Designing a nanobody against a DUF2314 domain-containing protein

The starting design is a nanobody (VHH) that sets its CDRs and part of its framework against the strands and loops of a DUF2314 domain-containing protein from Bacillales. All structures and binding effects here come from computation, not laboratory measurement. Numbering is sequential along each chain, not by an antibody scheme.

Target: MYKLMNAVVQNKLHPNTFEIPTKSDIAKIKIDTYVKLCFEEVGKQSERMWVLVTFADGENFNGVLHNQPVGLRSVKHGDVVKFKHYNILSAPY

Starting design: QVQLQESGGGLVQAGGSLRLSCAASGSLSSKFFLTWYRQAPGKQREWVATMFGGGEISYASSVEGRFTLSRDNAKNTVYLQMNSLKPEDTAVYYCNLYRRGRRYWGQGTQVTVSS

Folding the sequences together gives this model.
Amino acid sequence: MYKLMNAVVQNKLHPNTFEIPTKSDIAKIKIDTYVKLCFEEVGKQSERMWVLVTFADGENFNGVLHNQPVGLRSVKHGDVVKFKHYNILSAPY
Amino acid sequence: QVQLQESGGGLVQAGGSLRLSCAASGSLSSKFFLTWYRQAPGKQREWVATMFGGGEISYASSVEGRFTLSRDNAKNTVYLQMNSLKPEDTAVYYCNLYRRGRRYWGQGTQVTVSS
Repeated sequence: MYKLMNAVVQNKLHPNTFEIPTKSDIAKIKIDTYVKLCFEEVGKQSERMWVLVTFADGENFNGVLHNQPVGLRSVKHGDVVKFKHYNILSAPY
Repeated sequence: QVQLQESGGGLVQAGGSLRLSCAASGSLSSKFFLTWYRQAPGKQREWVATMFGGGEISYASSVEGRFTLSRDNAKNTVYLQMNSLKPEDTAVYYCNLYRRGRRYWGQGTQVTVSS
């Protein structure tokens, strides 16, 4: 079973070296935007992977994983991923 | 409007190699995602590989180790080098470009791998 890193918490712990999108950047996220999330499994290295957004209301999001994980086993390319605004590491415009 | 042209397909014996090209009519810039898909007769379209913004690359497990994406910025072209080809790789290969909130598709190039 995977979980998603809380990027906001990680930014608070490491503000000079872990950057996150601004609130304005998050507000621009809509369907067909790619966002990067960090996927974690117990006993495995985390993987920062891209998700293509299929639902967005500014707080809650659904998307599909667009990477093939290297080591993670509980998620694969094409899986539906549900996430929150605070899970988002980056979003290209 | 960007137009994409795939090329480099053809007939090759199993174990052989081909290099596919996806050439864009406009500048690709630094922020694009480019995906190769393939579709064999009677099958659903299958994801092959994606080059993400920033240069990250991800491959489907069926092709990893055999296929390699690269790009030539001067030519606005992304290449799919296909080595150790198998009959199961036979398909029409399509490129898809995501850039600036828009998606573009090529018309496809046929790859046929004989045993």

The binder's F33 (CDR1) rests against target Y34, W50 and P92, and its Y98 (CDR3) also meets Y34. In CDR2, F52 lies against target W50, H66 and N67, while T50, E56 and S58 hydrogen-bond to target H66, W50 and the Q68 backbone, respectively. Framework W47 touches target H77. Each variant changes the binder and is compared with the reference, the best design so far.

1. Q: Is G53->N/E56->F a gain-of-affinity pair? A: No, predicted affinity falls sharply. In CDR2, G53 has no steady contact, while E56 hydrogen-bonds to target W50. Phenylalanine cannot make that bond, but the variant has no reliable placement, so the cause stays uncertain.

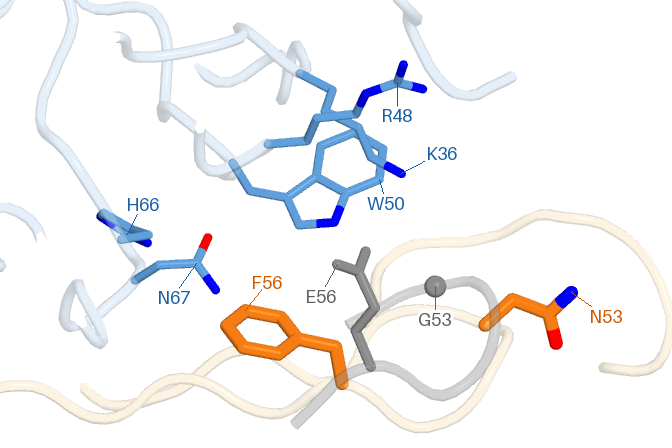
G53->N/E56->F near target K36, W50, H66 and N67, with old side chains gray, new ones orange and target residues blue. Dashes in these pictures mark polar contacts in a single prediction; the text follows the consensus of the predictions, so the two can differ.

2. Q: Is it true that F52->M/S58->N would leave binding unaffected? A: No, predicted binding drops. M52 keeps target W50 but loses H66 and N67, whereas N58 preserves the serine's contacts. Binder F33 also shifts from target P92 to Y93. The missing ring is the likelier cause, though the pair cannot establish that.

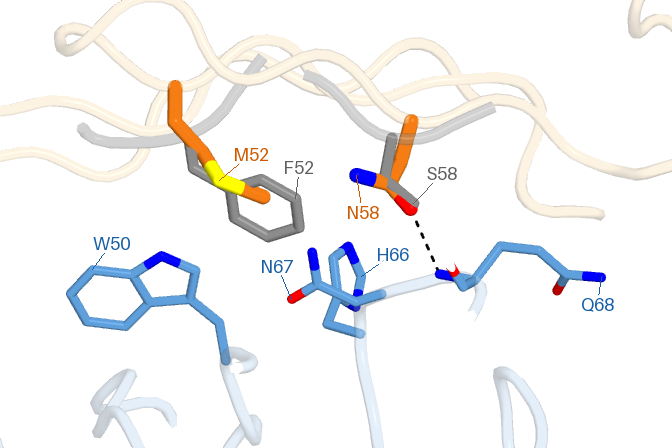
F52->M/S58->N with target W50, H66, N67 and Q68.

3. Q: What verdict would you give F52->S? A: Unfavourable; predicted binding goes down. Serine holds none of the ring's contacts with target W50, H66 and N67, presumably because it is too small to reach them.

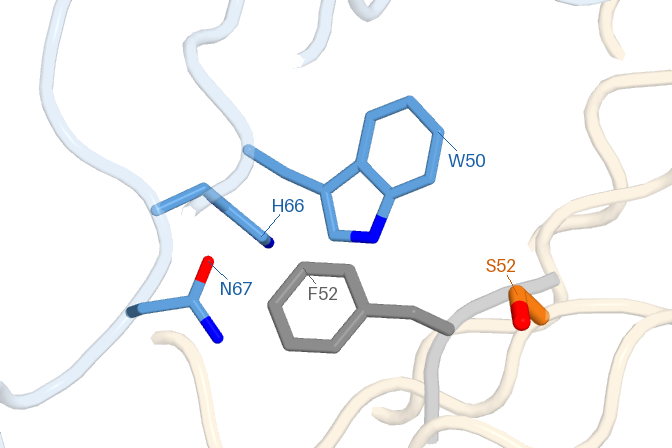
F52->S with target W50, H66 and N67.

4. Q: Is the R100->D variant going to bind worse? A: No, about equally in the prediction. R100 in CDR3 only grazes target Y93, and aspartate makes no steady contact. Binder F33 trades target P92 for Y93. Charge at 100 seems to matter little, and the starting design remains the reference.

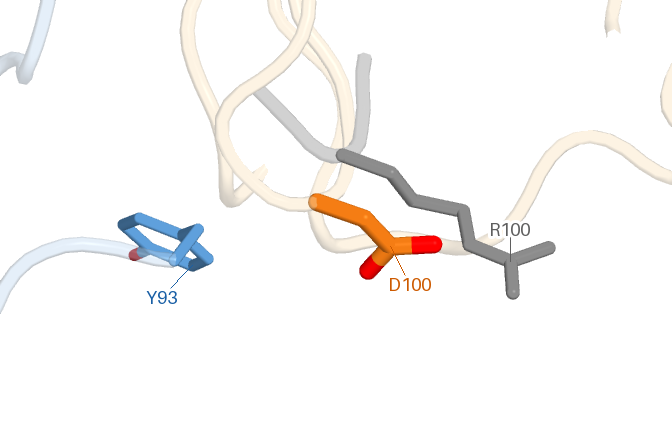
R100->D with target Y93.

5. Q: Suppose G53->L/Y98->F were introduced. What would happen? A: Predicted binding would improve greatly. Leucine reaches target W50, where glycine offered no side chain, and F98 touches target T33 as well as Y34. Binder R103 gains a salt bridge to target D32, while S58 loses touch with N67. More nonpolar contact around the target's aromatic residues plausibly helps, but neither substitution can be credited alone. Both carry forward in the new reference.

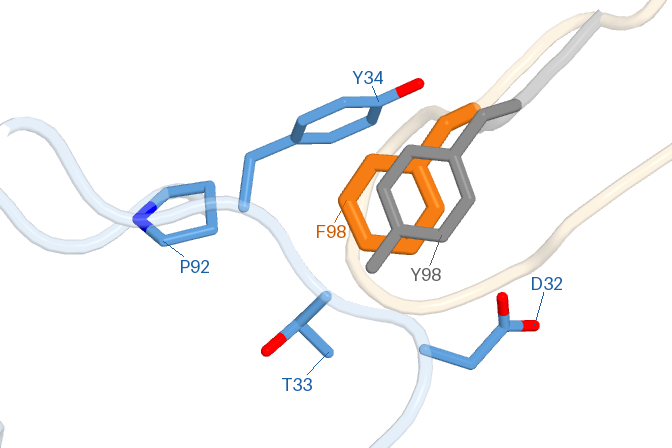
Y98->F with target D32, T33, Y34 and P92.

6. Q: Up, down or flat: how does F52->L affect binding? A: Down, and steeply, in the prediction. Leucine still touches target W50, H66 and N67, although binder T50 no longer nestles against H66. That small change hardly explains the loss. Perhaps a flat ring fits here in a way a branched chain cannot.

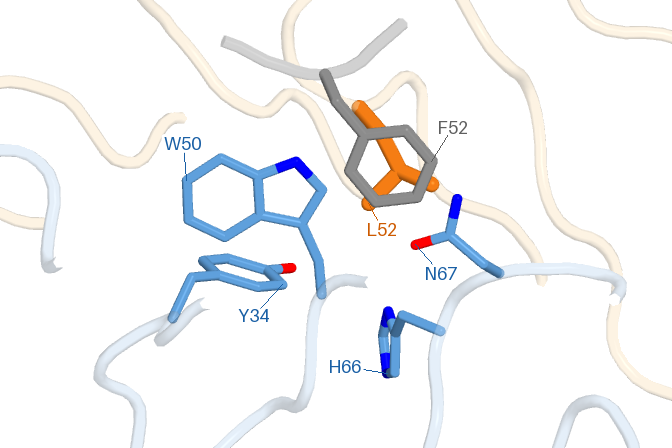
F52->L with target Y34, W50, H66 and N67.

7. Q: Is R103->H a gain-of-affinity substitution? A: Yes, predicted affinity improves. This CDR3 position gives up its salt bridge to target D32, but still lies against that residue and hydrogen-bonds to its backbone. Binder T35 gains a hydrogen bond to target H66. The compact ring may seat the binder better, and the salt bridge appears dispensable. This variant becomes the reference.

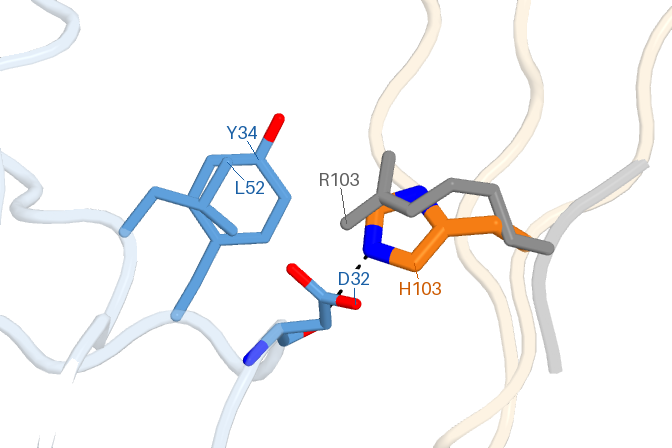
R103->H with target D32, Y34 and L52.

8. Q: Would I57->L leave binding unaffected? A: Yes, the prediction is essentially unchanged. Neither side chain makes steady contact with the target from this CDR2 position, so the reference keeps isoleucine.

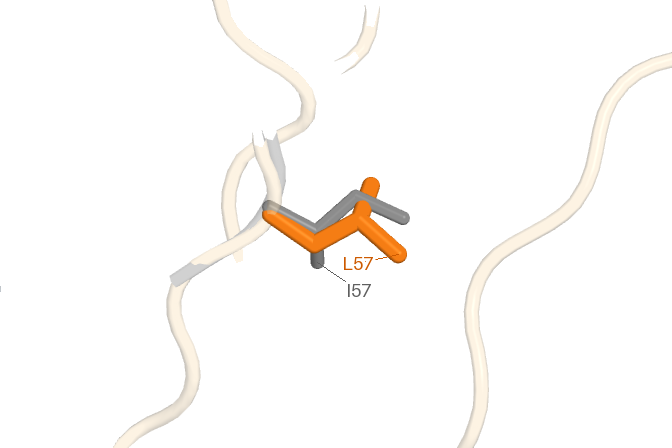
I57->L, with no target residue close enough to draw.

9. Q: What is your verdict on R99->L? A: Neutral; predicted binding is flat. This CDR3 residue has no lasting target contact before or after, which probably explains why its charge can go. The reference stands.

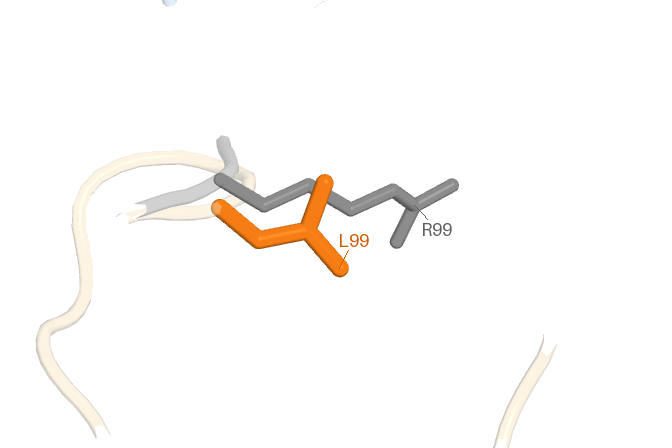
R99->L, with no target residue close enough to draw.

10. Q: Is F33->R/F52->L going to bind worse? A: Yes, far worse in the prediction, with no dependable bound arrangement. Both rings flanking target W50 are removed, and a charge replaces the one against target Y34 and P92. F52->L is costly by itself, so the arginine's share is unknown.

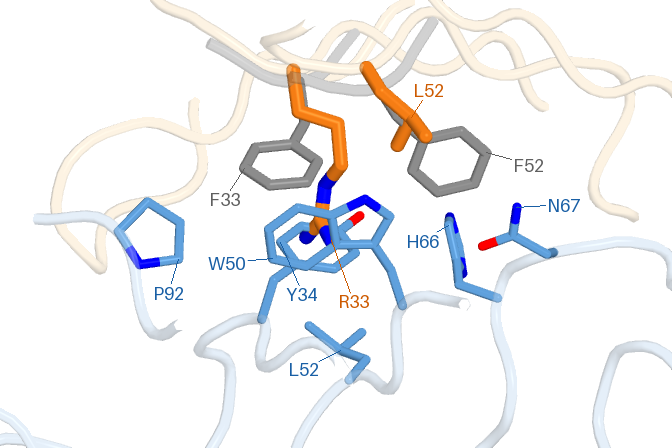
F33->R/F52->L laid onto the earlier design's pose, with target Y34, W50, H66, N67 and P92.

11. Q: Suppose T50->V/F52->Y were introduced. What would follow? A: Binding is expected to weaken greatly, and the binder cannot be placed with confidence. Valine lacks the hydroxyl that bonds to target H66, while tyrosine adds one to the ring beside target W50, H66 and N67. Either change could be responsible.

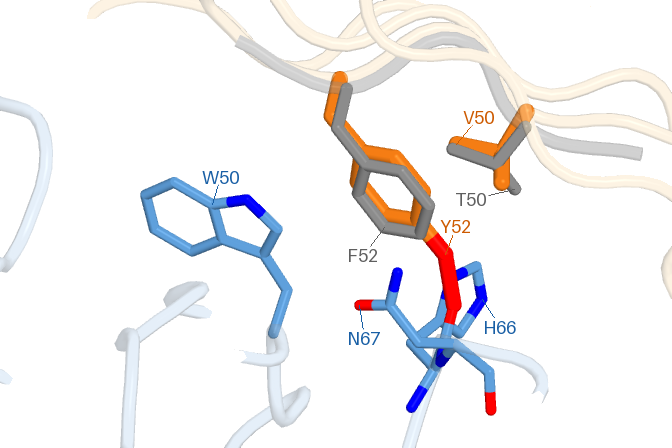
T50->V/F52->Y with target W50, H66 and N67.

12. Q: Up, down or flat for K31->N/F52->K/L53->G/S58->N? A: Far down in the prediction, with no convincing pose. K31 in CDR1 has no steady contact to lose, and S58->N has already preserved the bond to target Q68 once. Suspicion falls on stripping the nonpolar F52 and L53 from target W50.

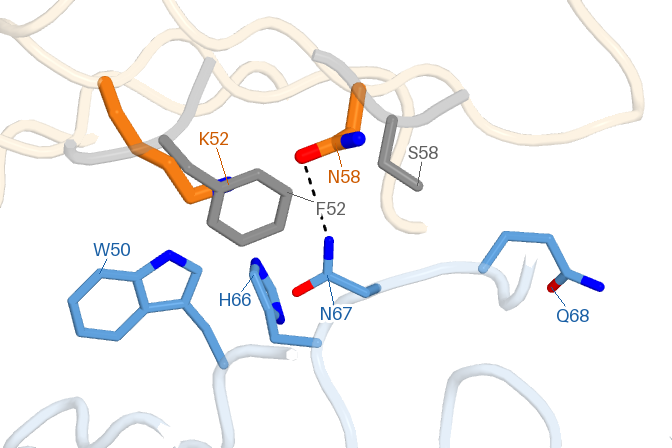
F52->K/S58->N with target W50, H66, N67 and Q68.

13. Q: Does L53->F/G55->S/F98->Y/H103->R gain affinity? A: No, it reduces predicted affinity. F53 keeps target P92 but loses W50, Y98 loses target T33, and S55 makes no steady contact. R103 restores the salt bridge to target D32 but drops the backbone bond, and binder T35 releases target H66. Binder E56 exchanges its bond to target N67 for links to K36 and W50, which apparently cannot compensate.

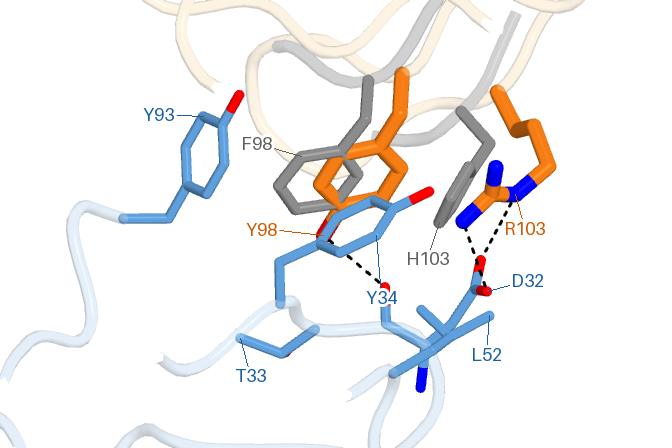
F98->Y/H103->R with target D32, T33, Y34, L52 and Y93.

14. Q: Would F33->L/F98->Y leave binding unaffected? A: No, predicted binding drops sharply. L33 retains target Y34 but loses W50 and P92. Y98 keeps its neighbours and adds a hydrogen bond to the target Y34 backbone. The contacts therefore point to position 33, though it is not changed alone.

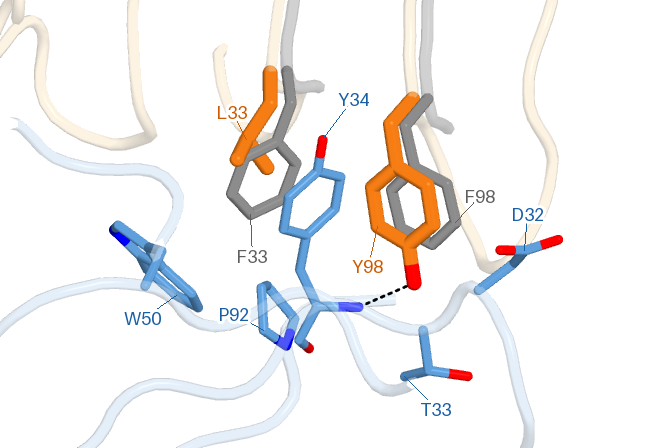
F33->L/F98->Y with target D32, T33, Y34, W50 and P92.

15. Q: What verdict does T35->A/L53->E/F98->L/R100->K deserve? A: Strongly unfavourable for predicted binding. A35 in CDR1 cannot hydrogen-bond to target H66, E53 loses target W50, and L98 loses target T33. K100, like arginine, just brushes target Y93. Binder E56 gains links to target K36 and W50, but the combined losses seem to outweigh them.

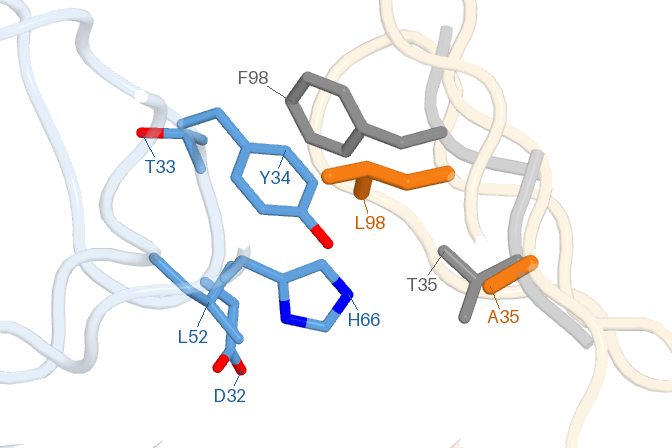
T35->A/F98->L with target D32, T33, Y34, L52 and H66.

16. Q: Is G55->S/I57->L/S58->N/R99->L going to bind worse? A: No, it is predicted to bind better. N58 keeps the bond to the target Q68 backbone and now also lies against N67 and Q68. The other substituted residues make no steady contact. Binder F33 and L53 move from target P92 to Y93, and E56 switches its hydrogen bond from target N67 to W50. Asparagine's longer reach may help, but it is not tested alone. All four substitutions enter the new reference.

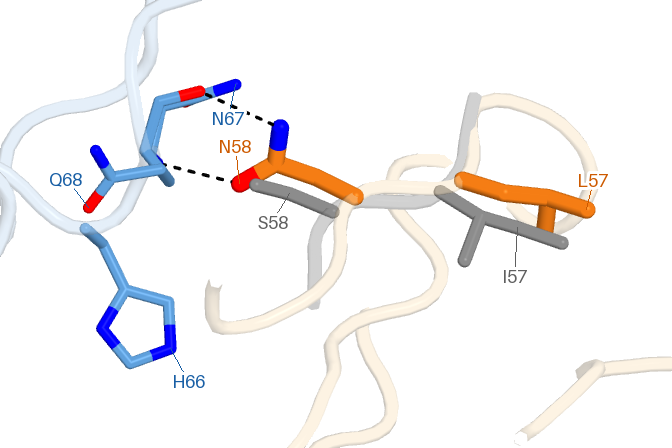
I57->L/S58->N with target H66, N67 and Q68.

17. Q: Suppose F33->I/F52->I/L53->Y/F98->Y were introduced. What then? A: Predicted binding would weaken greatly. I33, Y53 and Y98 all lose target Y93, and I52 loses target H66 and N67. Y98 bonds to the target Y34 backbone, while binder E56 swaps target W50 for N67. The thinner nonpolar contact probably explains the decline.

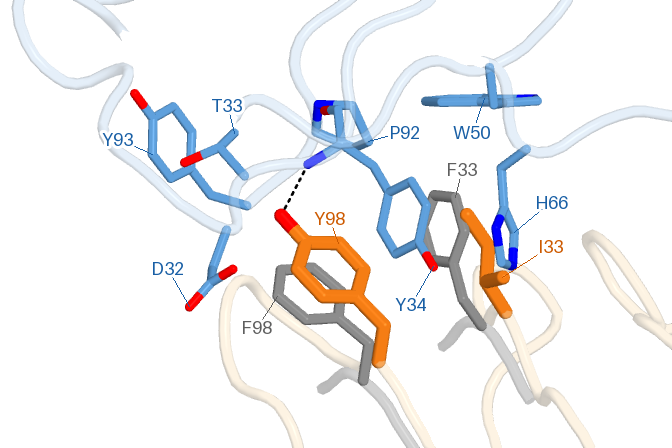
F33->I/F98->Y with target T33, Y34, W50, P92 and Y93.

The best design overall is variant 16, carrying G53->L/G55->S/I57->L/S58->N/Y98->F/R99->L/R103->H. Its modelled interface is confident, and it is predicted to bind far better than the start.

Final design: QVQLQESGGGLVQAGGSLRLSCAASGSLSSKFFLTWYRQAPGKQREWVATMFLGSELNYASSVEGRFTLSRDNAKNTVYLQMNSLKPEDTAVYYCNLFLRGRHYWGQGTQVTVSS

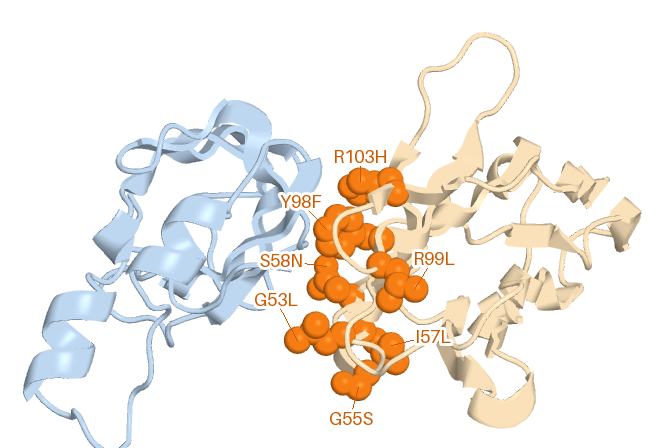
The final complex, with the target pale blue, the binder pale orange and side chains that differ from the start as orange spheres.

What does this target want? The predictions favour nonpolar cover over its Y34, W50 and Y93, supplied by the binder's F33, F52, L53 and F98. The evidence is clearest for phenylalanine at 52, where even leucine costs heavily. The preferences at 33, 53 and 98 rest on combined substitutions.

Around that core, the predictions favour polar partners: binder T35 and T50 for target H66, E56 for target K36 and W50, N58 for the target Q68 backbone, and histidine over arginine at 103 for target D32. Framework W47 rests against target Q68 and H77. Binder positions 57, 99 and 100 tolerate the changes tried. Avoid shrinking or charging the nonpolar core, and do not assume that an extra salt bridge or hydrogen bond will make up for a poorer fit.